Minibinder designs against a Bacillaceae ImmA/IrrE family metallo-endopeptidase

This site on the ImmA/IrrE family metallo-endopeptidase from Bacillaceae posed a mixed chemical problem. A binder had to satisfy the backbone hydrogen bonds of an exposed strand, cover the nonpolar side chains beside it, and accommodate the flexible, positively charged lysines of a neighboring helix. All structures and binding outcomes here were computed, and none was measured in the laboratory.

Target sequence: MIDDENKRLNLIGEVENAPEGEHPWNPNYPGNWKDIVKDVIVKLKKEHKLKVSFSYVKGVKKGKVKTGENEDELRVIEAYYRSKNKTIYIFAGSILYRVLKELPSFTERAIPEQKLFESVIADVVAHEYCHALQHNRGENMDTSDNIYDEDELEKEANQFGINFAKKYVRK

Starting minibinder, 69 residues: MVEDLTLEELLEIFRKAGSYSRSVKLDDGVLFLKKSGEFVEFVFVDKDGNEKTKIVDKDDELVIEFLRQ

Co-folded model of the target and the binder:
């Protein structure tokens, strides 16, 4: 996928320098990431039986998250669940950013790059699918007043995503 | 935005274009309808080349009824 360290760092910098909002970003994506997303969706639906809509967006989203009582951070947003229209939004460029950031750790451990892509995509998509499951069971999805990293629904979704990603890449 | 439209609204765009149309020119881009495995996809490509895809189950009741028409 990424041929050298300078290319990786340049791509990371492009995303980090982007302002708040949604941005078109069309680097040469390796492989067929939309197919991996669709495969993850099939497996989640087979296991949990919940139908949701998905929106796959080529590009990057950067948004503010609440990190303290009076603190916001601008973060790269890989995906989110929108309860109003029951849709998971997936930002392929934001996912690529996370893959690029994690790539040295996978290379150092001699783990195939393909497994990194699959792991990140599975984690990200399953995380948001968990929010759909929470919504379906009647949880209050209005968490705008909660500190993002301390929110109990977010902690559940983090663990759900991690657990699914481990199963997905063992296949 | 196309990804914010309901499935019913998306299907209505194609109904107005004709029962066998698989692409529709809109003011700010082109909307495509594709079948892909277990899914139906609505792919929007805007004037700048940006791409957004709404992915819906092929067995959705509205999709099944649309394809029968």
């Amino acid at each position: 996928m990424i041929d050298d360290e300078n290319k990786r760092l340049n791509l990371i910098g492009e995303v980090e320098n982007a302002p708040e909002g949604e941005h078109p970003w069309n680097p040469n994506y390796p492989g067929n990431w939309k197919d991996i997303v669709k495969d993850v969706i099939v497996k989640l639906k087979k296991e949990h039986k919940l139908k949701v809509s998905f929106s796959y967006v080529k590009g990057v989203k950067k948004g503010k998250v609440k990190t303290g009582e009076n603190e916001d951070e601008l973060r790269v947003i890989e995906a989110y669940y929108r309860s109003k229209n029951k849709t998971i939004y997936i930002f392929a460029g934001s996912i690529l950013y996370r893959v690029l950031k994690e790539l040295p750790s996978f290379t150092e451990r001699a783990i195939p790059e393909q497994k990194l892509f699959e792991s990140v995509i599975a984690d990200v998509v399953a995380h948001e699918y968990c929010h759909a499951l929470q919504h379906n069971r009647g949880e209050n999805m209005d968490t705008s007043d909660n500190i993002y990293d301390e929110d109990e629904l977010e902690k559940e979704a983090n663990q759900f995503g991690i657990n699914f990603a481990k199963k997905y890449v063992r296949k | 935005m196309v990804e914010d439209l309901t499935l019913e609204e998306l299907l209505e765009i194609f109904r107005k274009a004709g029962s066998y149309s698989r692409s529709v020119k809109l003011d700010d881009g082109v909307l495509f309808l594709k079948k892909s495995g277990e899914f139906v996809e609505f792919v929007f490509v805007d004037k700048d080349g940006n791409e957004k895809t709404k992915i819906v189950d092929k067995d959705d009741e509205l999709v099944i009824e649309f394809l029968r028409q």

In the starting model, the binder's fourth strand paired with the target strand, T53 bonding to the backbone of target Y56 and I55 to that of target F54. From the binder's third strand, F39 rested against the target helix and E41 formed salt bridges with target K34 and K38. Each design below was made from the best one so far, called the working design. Residues belong to the binder unless marked as the target's.

Design 1 combined E3Q, D4E and D57G and was predicted to be a weaker binder than the start. In the N-terminal loop, E3 had lain against target Y89 and D4 had formed a salt bridge with target R82, while D57 on the fourth strand had paired with target K45. The variant could not be placed reliably. Glycine may have cost both a charge pair and strand rigidity, but its effect was not isolated.

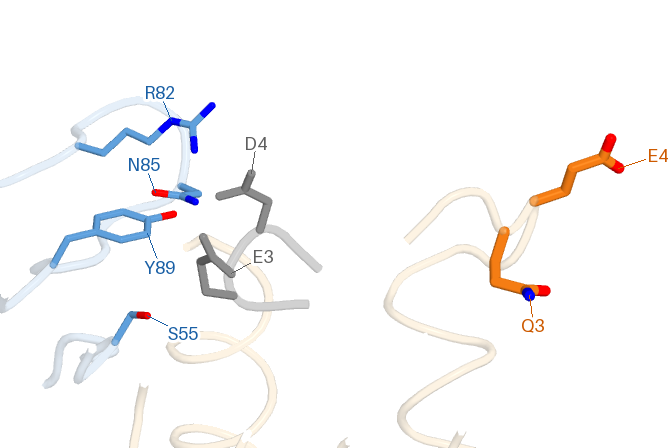
E3Q and D4E laid onto the earlier pose near target S55, R82, N85 and Y89, with old side chains gray, new ones orange and target residues blue. In every panel, a dashed line is a polar contact in that particular model; the text follows the consensus of the predictions, so the two can differ.

Design 2, with T6S, Y20P and I55A, was expected to bind more tightly than the start and became the working design. Loop positions 6 and 20 stayed out of steady contact. A55 kept the backbone bond to target F54 and now nestled against that residue, as did F39, suggesting that the smaller side chain allowed a closer fit. E41 traded its bridge to target K34 for a hydrogen bond to target Y56, and E51 lost its backbone bond to target K58.

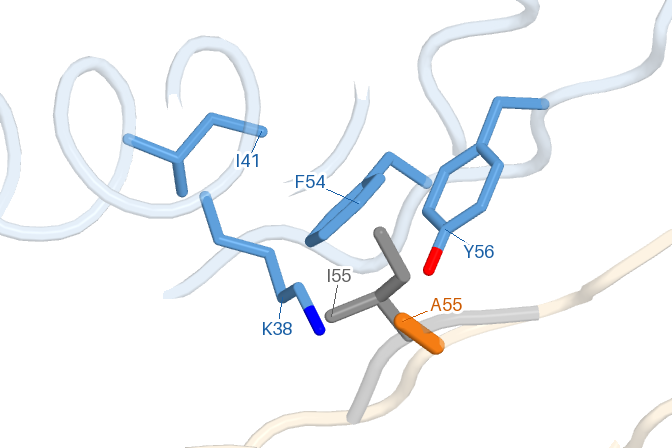
I55A with target K38, I41, F54 and Y56.

Design 3 introduced E41Y, K54R and D57N, which appeared in the model to impair binding severely. E41 and D57 had paired with target K38 and K45, whereas K54 had only grazed the target strand. No dependable pose emerged, but removing negative charge opposite a lysine-rich helix was a plausible cause.

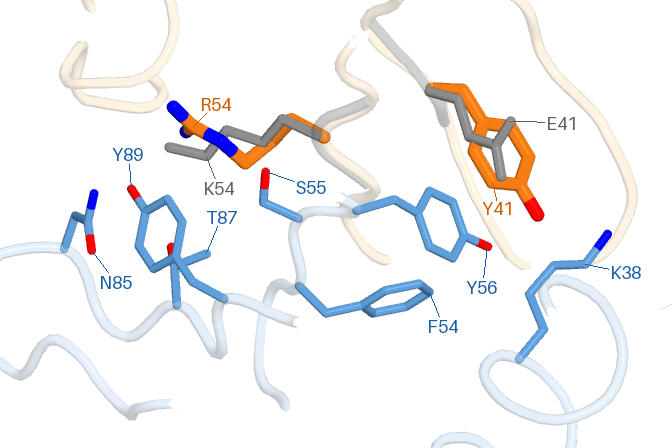
K54R and E41Y with nearby target residues, including K38, F54, S55 and Y56.

Design 4, carrying G18S, K52F and K54F, ranked far below the working design for predicted binding. K52 had leaned on target V57, and loop residue G18 had no steady partner. Aromatic rings may have fitted poorly where flexible lysines had lain along the paired strands, although there was no trustworthy complex to confirm this.

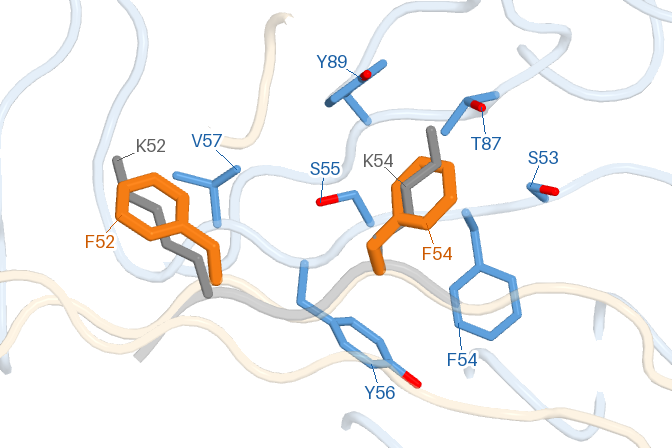
K54F and K52F with target S53 through V57, T87 and Y89.

With E41S, N50L and E51H in design 5, binding was expected to decrease. N50 had only brushed target P24 and N26, but E41 and E51 had formed salt bridges with target K38 and K34, respectively. The variant's placement was uncertain, and lost carboxylates again offered the simplest explanation.

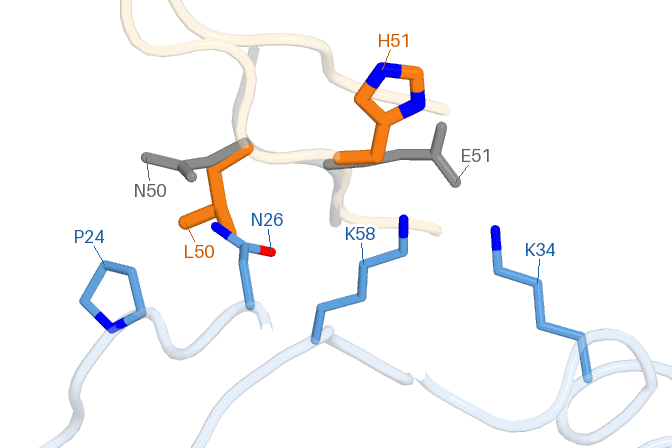
N50L and E51H laid onto the earlier pose near target P24, N26, K34 and K58.

Design 6 set V2I and V30E against the working design, and its computed binding was superior, so both were carried forward. Neither position 2 in the N-terminal loop nor position 30 on the second strand touched the target steadily, before or after. The contacts did not explain the gain.

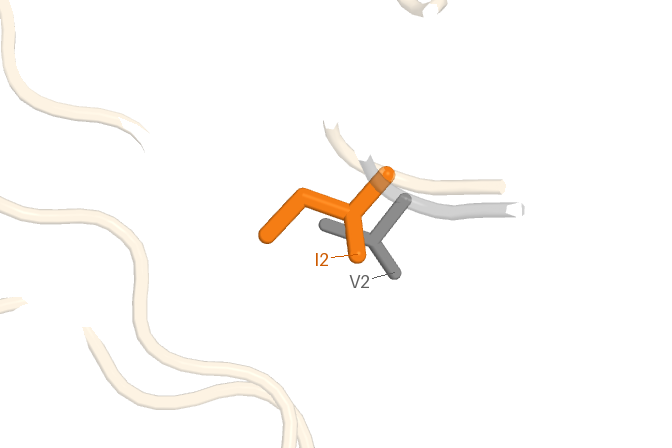
V2I, with no target residue close enough to draw.

Design 7, with E3V and A55Q, was predicted to be a much weaker binder and had no reliable pose. E3 had contacted target Y89 while sitting near the like charge of target E22, and any relief of that repulsion was evidently not enough. Glutamine may have been too long and polar for the spot where the A55 methyl group met target F54.

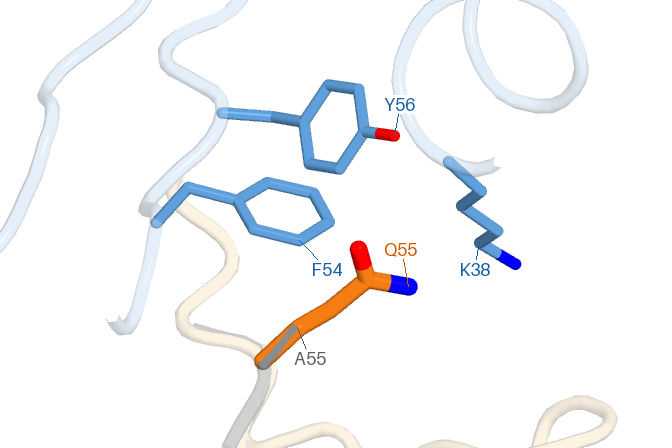
A55Q with target K38, F54 and Y56.

Design 8 paired T53I with A55V and was expected to bind far less tightly. Both positions had made backbone bonds to the target strand and had packed against target Y56 and F54, respectively. Isoleucine and valine generally suit strands, yet no convincing complex formed. Bulk at 55 was an incomplete explanation, since the start had accommodated isoleucine there, so the change at 53 may have contributed.

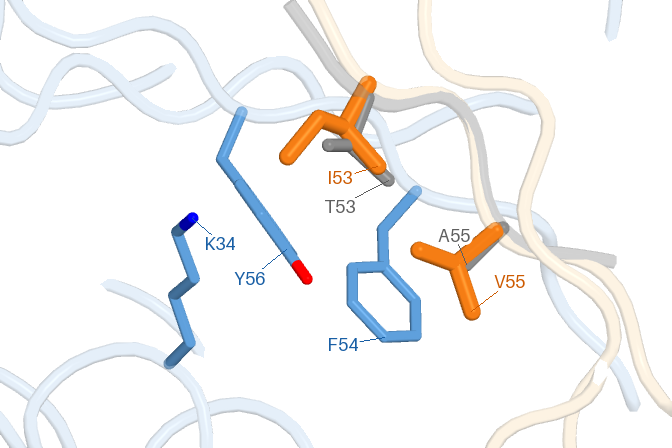
T53I and A55V with target K34, F54 and Y56.

Design 9 brought in K16S, E38G and L62R, which appeared to enhance modeled binding, and it became the working design. Helix positions 16 and 62 had no steady contacts. In the loop before F39, E38 had rested on target V42, which glycine hardly reached. E41 regained its bridge to target K34 in place of its bond to target Y56, and T53 hydrogen-bonded to the same lysine. These gains may have outweighed the loss of the D4 bridge to target R82, the loss of F39 packing on target V42, and the approach of the binder's own K34 to target K34.

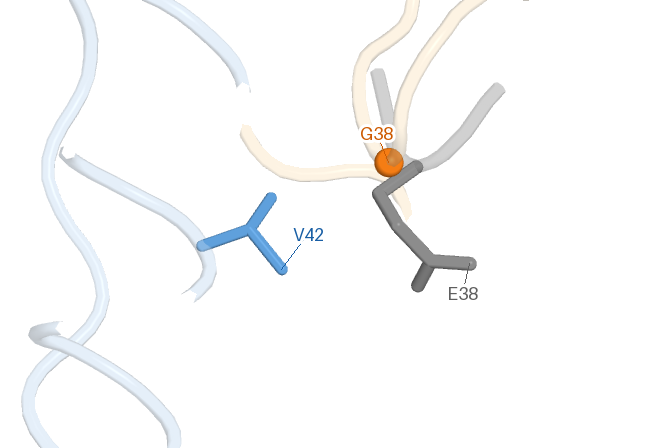
E38G with target V42.

Design 10, carrying I13L and G18S, ranked about level with the working design for predicted binding and was not adopted. Neither the first-helix position nor the loop position engaged the target. E3 no longer sat close to target E22, with no evident benefit.

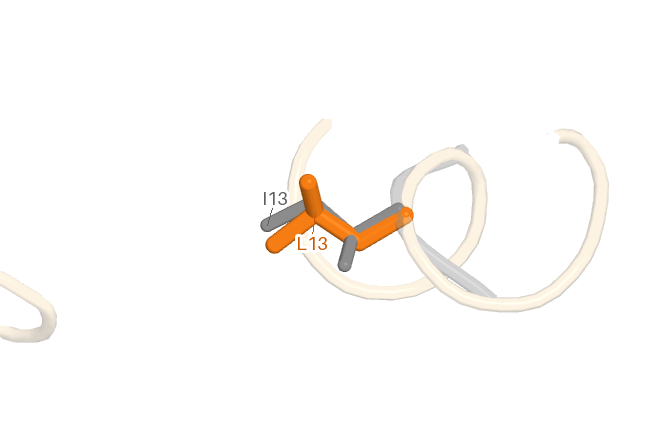
I13L, with no target residue within drawing range.

With E51D and T53V in design 11, binding was expected to fall sharply. D51 preserved the salt bridge to target K34, and V53 kept the backbone bond to target Y56 and packed against it. Valine resembles threonine in shape but lacks its hydroxyl, and the hydrogen bond to target K34 disappeared, along with the E41 bridge to that lysine. This suggested that strand pairing needed the support of polar contacts around target K34, although the shorter acid at 51 could also have mattered.

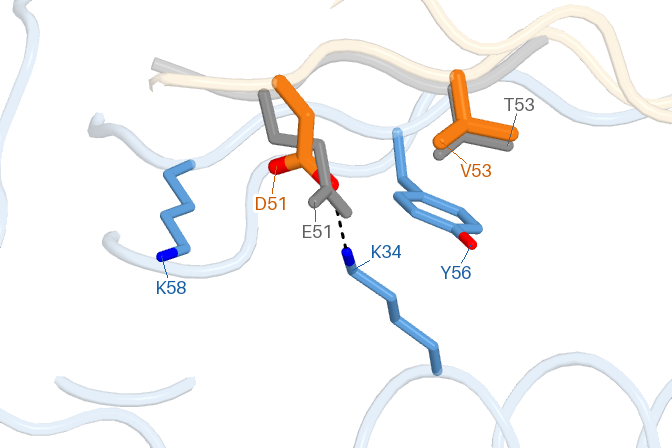
T53V and E51D with target K34, Y56 and K58.

Design 12 combined G37D, E51D and D57N, and its computed binding was far inferior, with no settled pose. G37 had skirted target K38 and V42, and D57 had lain against target K45 and K51, forming a salt bridge with the former. Since aspartate at 51 had kept its bridge in design 11, suspicion fell more on neutralizing D57 or replacing the flexible loop glycine.

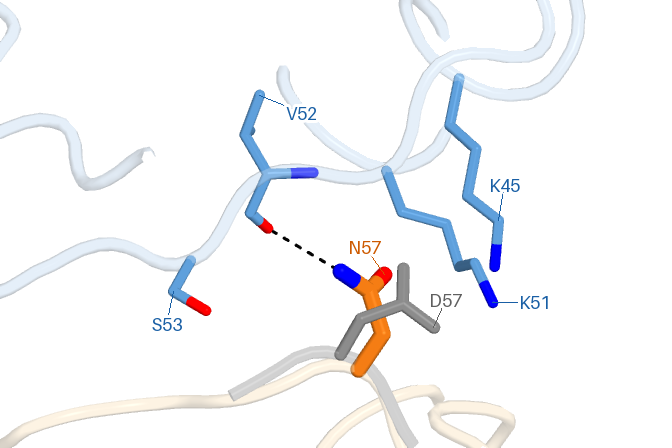
D57N with target K45, K51, V52 and S53.

Design 13, with V43W, T53V and D59Y, was predicted to be much the weaker binder. It put a large ring at the edge of target K34, removed the hydroxyl that had bonded to that lysine, and eliminated the D59 charge that had paired with target K45. Any of these could have hurt, and the complex was too uncertain to distinguish them.

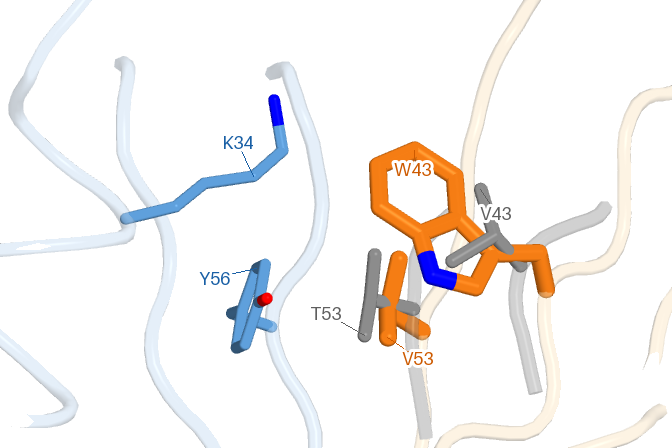
T53V and V43W with target K34 and Y56.

Design 14 carried E41A, E51W and K54T and was expected to bind far less tightly. K54 had been marginal to the interface, but E41 had bridged target K34 and K38, and E51 had also paired with target K34. No reliable arrangement was found, perhaps because those lysines had lost their acidic partners.

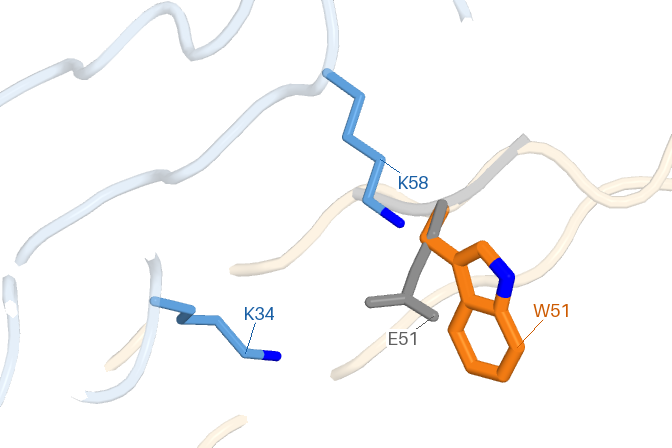
E51W laid onto the earlier pose near target K34 and K58.

Design 15 introduced F39V, E41F and K54A, which appeared to impair modeled binding greatly and left the pose unresolved. The F39 ring had covered target K38, I41 and F54, spanning helix and strand. Valine was probably too short to do this, and a ring at 41 could not replace the glutamate's salt bridges.

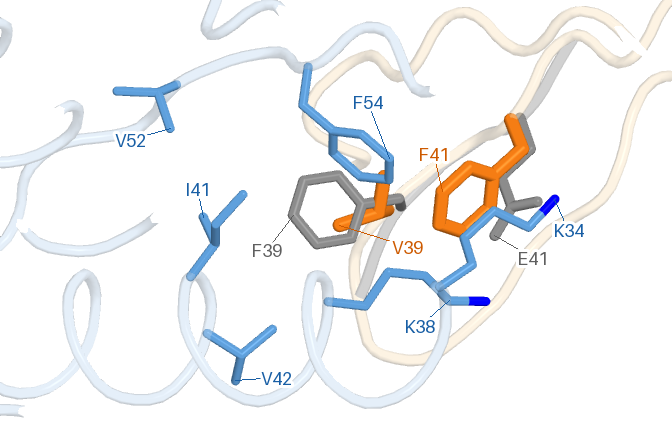
F39V and E41F laid onto the earlier pose near target K34, K38, I41, V42, V52 and F54.

Design 16, with I13L and Q69E, ranked far lower for predicted binding. Neither position, in the first helix or at the C-terminus, contacted the target steadily. Elsewhere, E41 and T53 lost their polar bonds to target K34 while packing on target V42 and Y56 appeared, much as in design 11. How these substitutions could cause that shift was unclear.

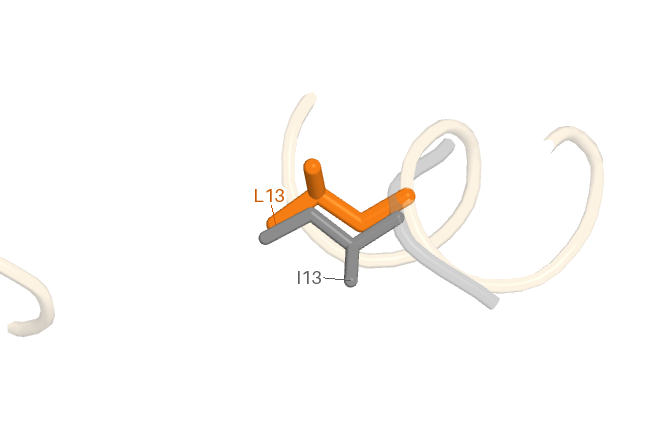
I13L, with no target residue near enough to show.

With I64R and Q69E in design 17, binding was expected to increase, and both entered the working design. Neither R64 on the second helix nor E69 made a steady target contact, so the interface offered no explanation. Q69E had now accompanied both a large loss and a gain, a warning against judging one substitution by the outcome of its group.

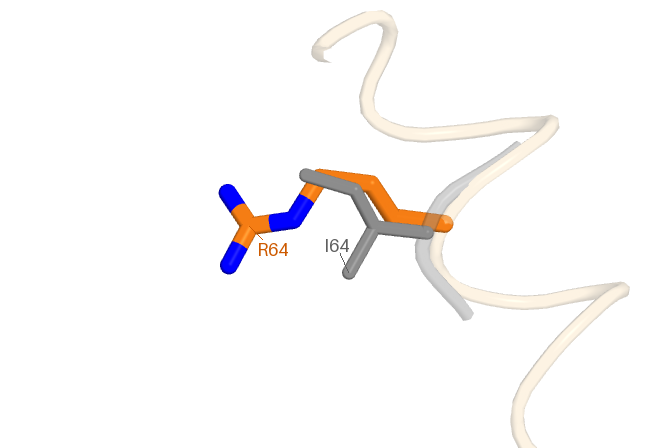
I64R, with no target residue close enough to draw.

Design 18 set N50H and A55S against this working design, and its computed binding was far inferior, without a credible pose. N50 had only skimmed target P24, whereas A55 had sat directly against target F54. Serine may have put an unsatisfied hydroxyl into that nonpolar contact, though a role for the histidine could not be excluded.

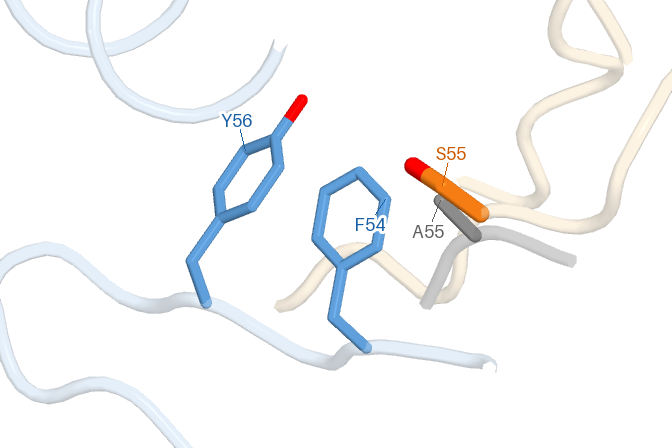
A55S with target F54 and Y56.

The best design overall was design 17, which ranked far above the start for predicted binding and had a confidently modeled interface. It carried V2I, T6S, K16S, Y20P, V30E, E38G, I55A, L62R, I64R and Q69E.

Final sequence: MIEDLSLEELLEIFRSAGSPSRSVKLDDGELFLKKSGGFVEFVFVDKDGNEKTKAVDKDDERVREFLRE

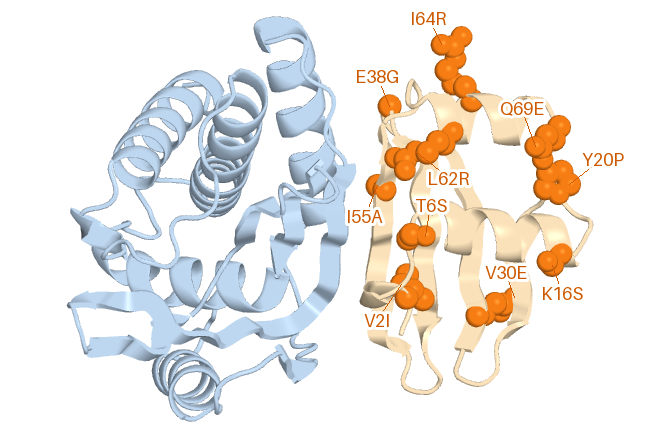
The whole final complex, with the target pale blue, the binder pale orange and side chains that differ from the start as orange spheres.

The predictions favored a binder strand paired with target F54 and Y56 through positions 55 and 53. Alanine suited 55, probably as a small nonpolar partner for target F54, and threonine at 53 supplied a hydroxyl for target K34. Around them, the preferred interface had an aromatic F39 across target K38, I41 and F54, a flexible K52 on target V57, and S36 hydrogen-bonded to target K38. Acids met the helix lysines, with E41 facing target K34 and K38, and D57 and D59 facing target K45.

The predictions disfavored designs that removed those acids, made 53 nonpolar, shrank F39, put rings at 52 and 54, or replaced A55 with glutamine, valine or serine. Because substitutions always came in groups, and some gains arose away from the interface, each of these preferences remained an inference.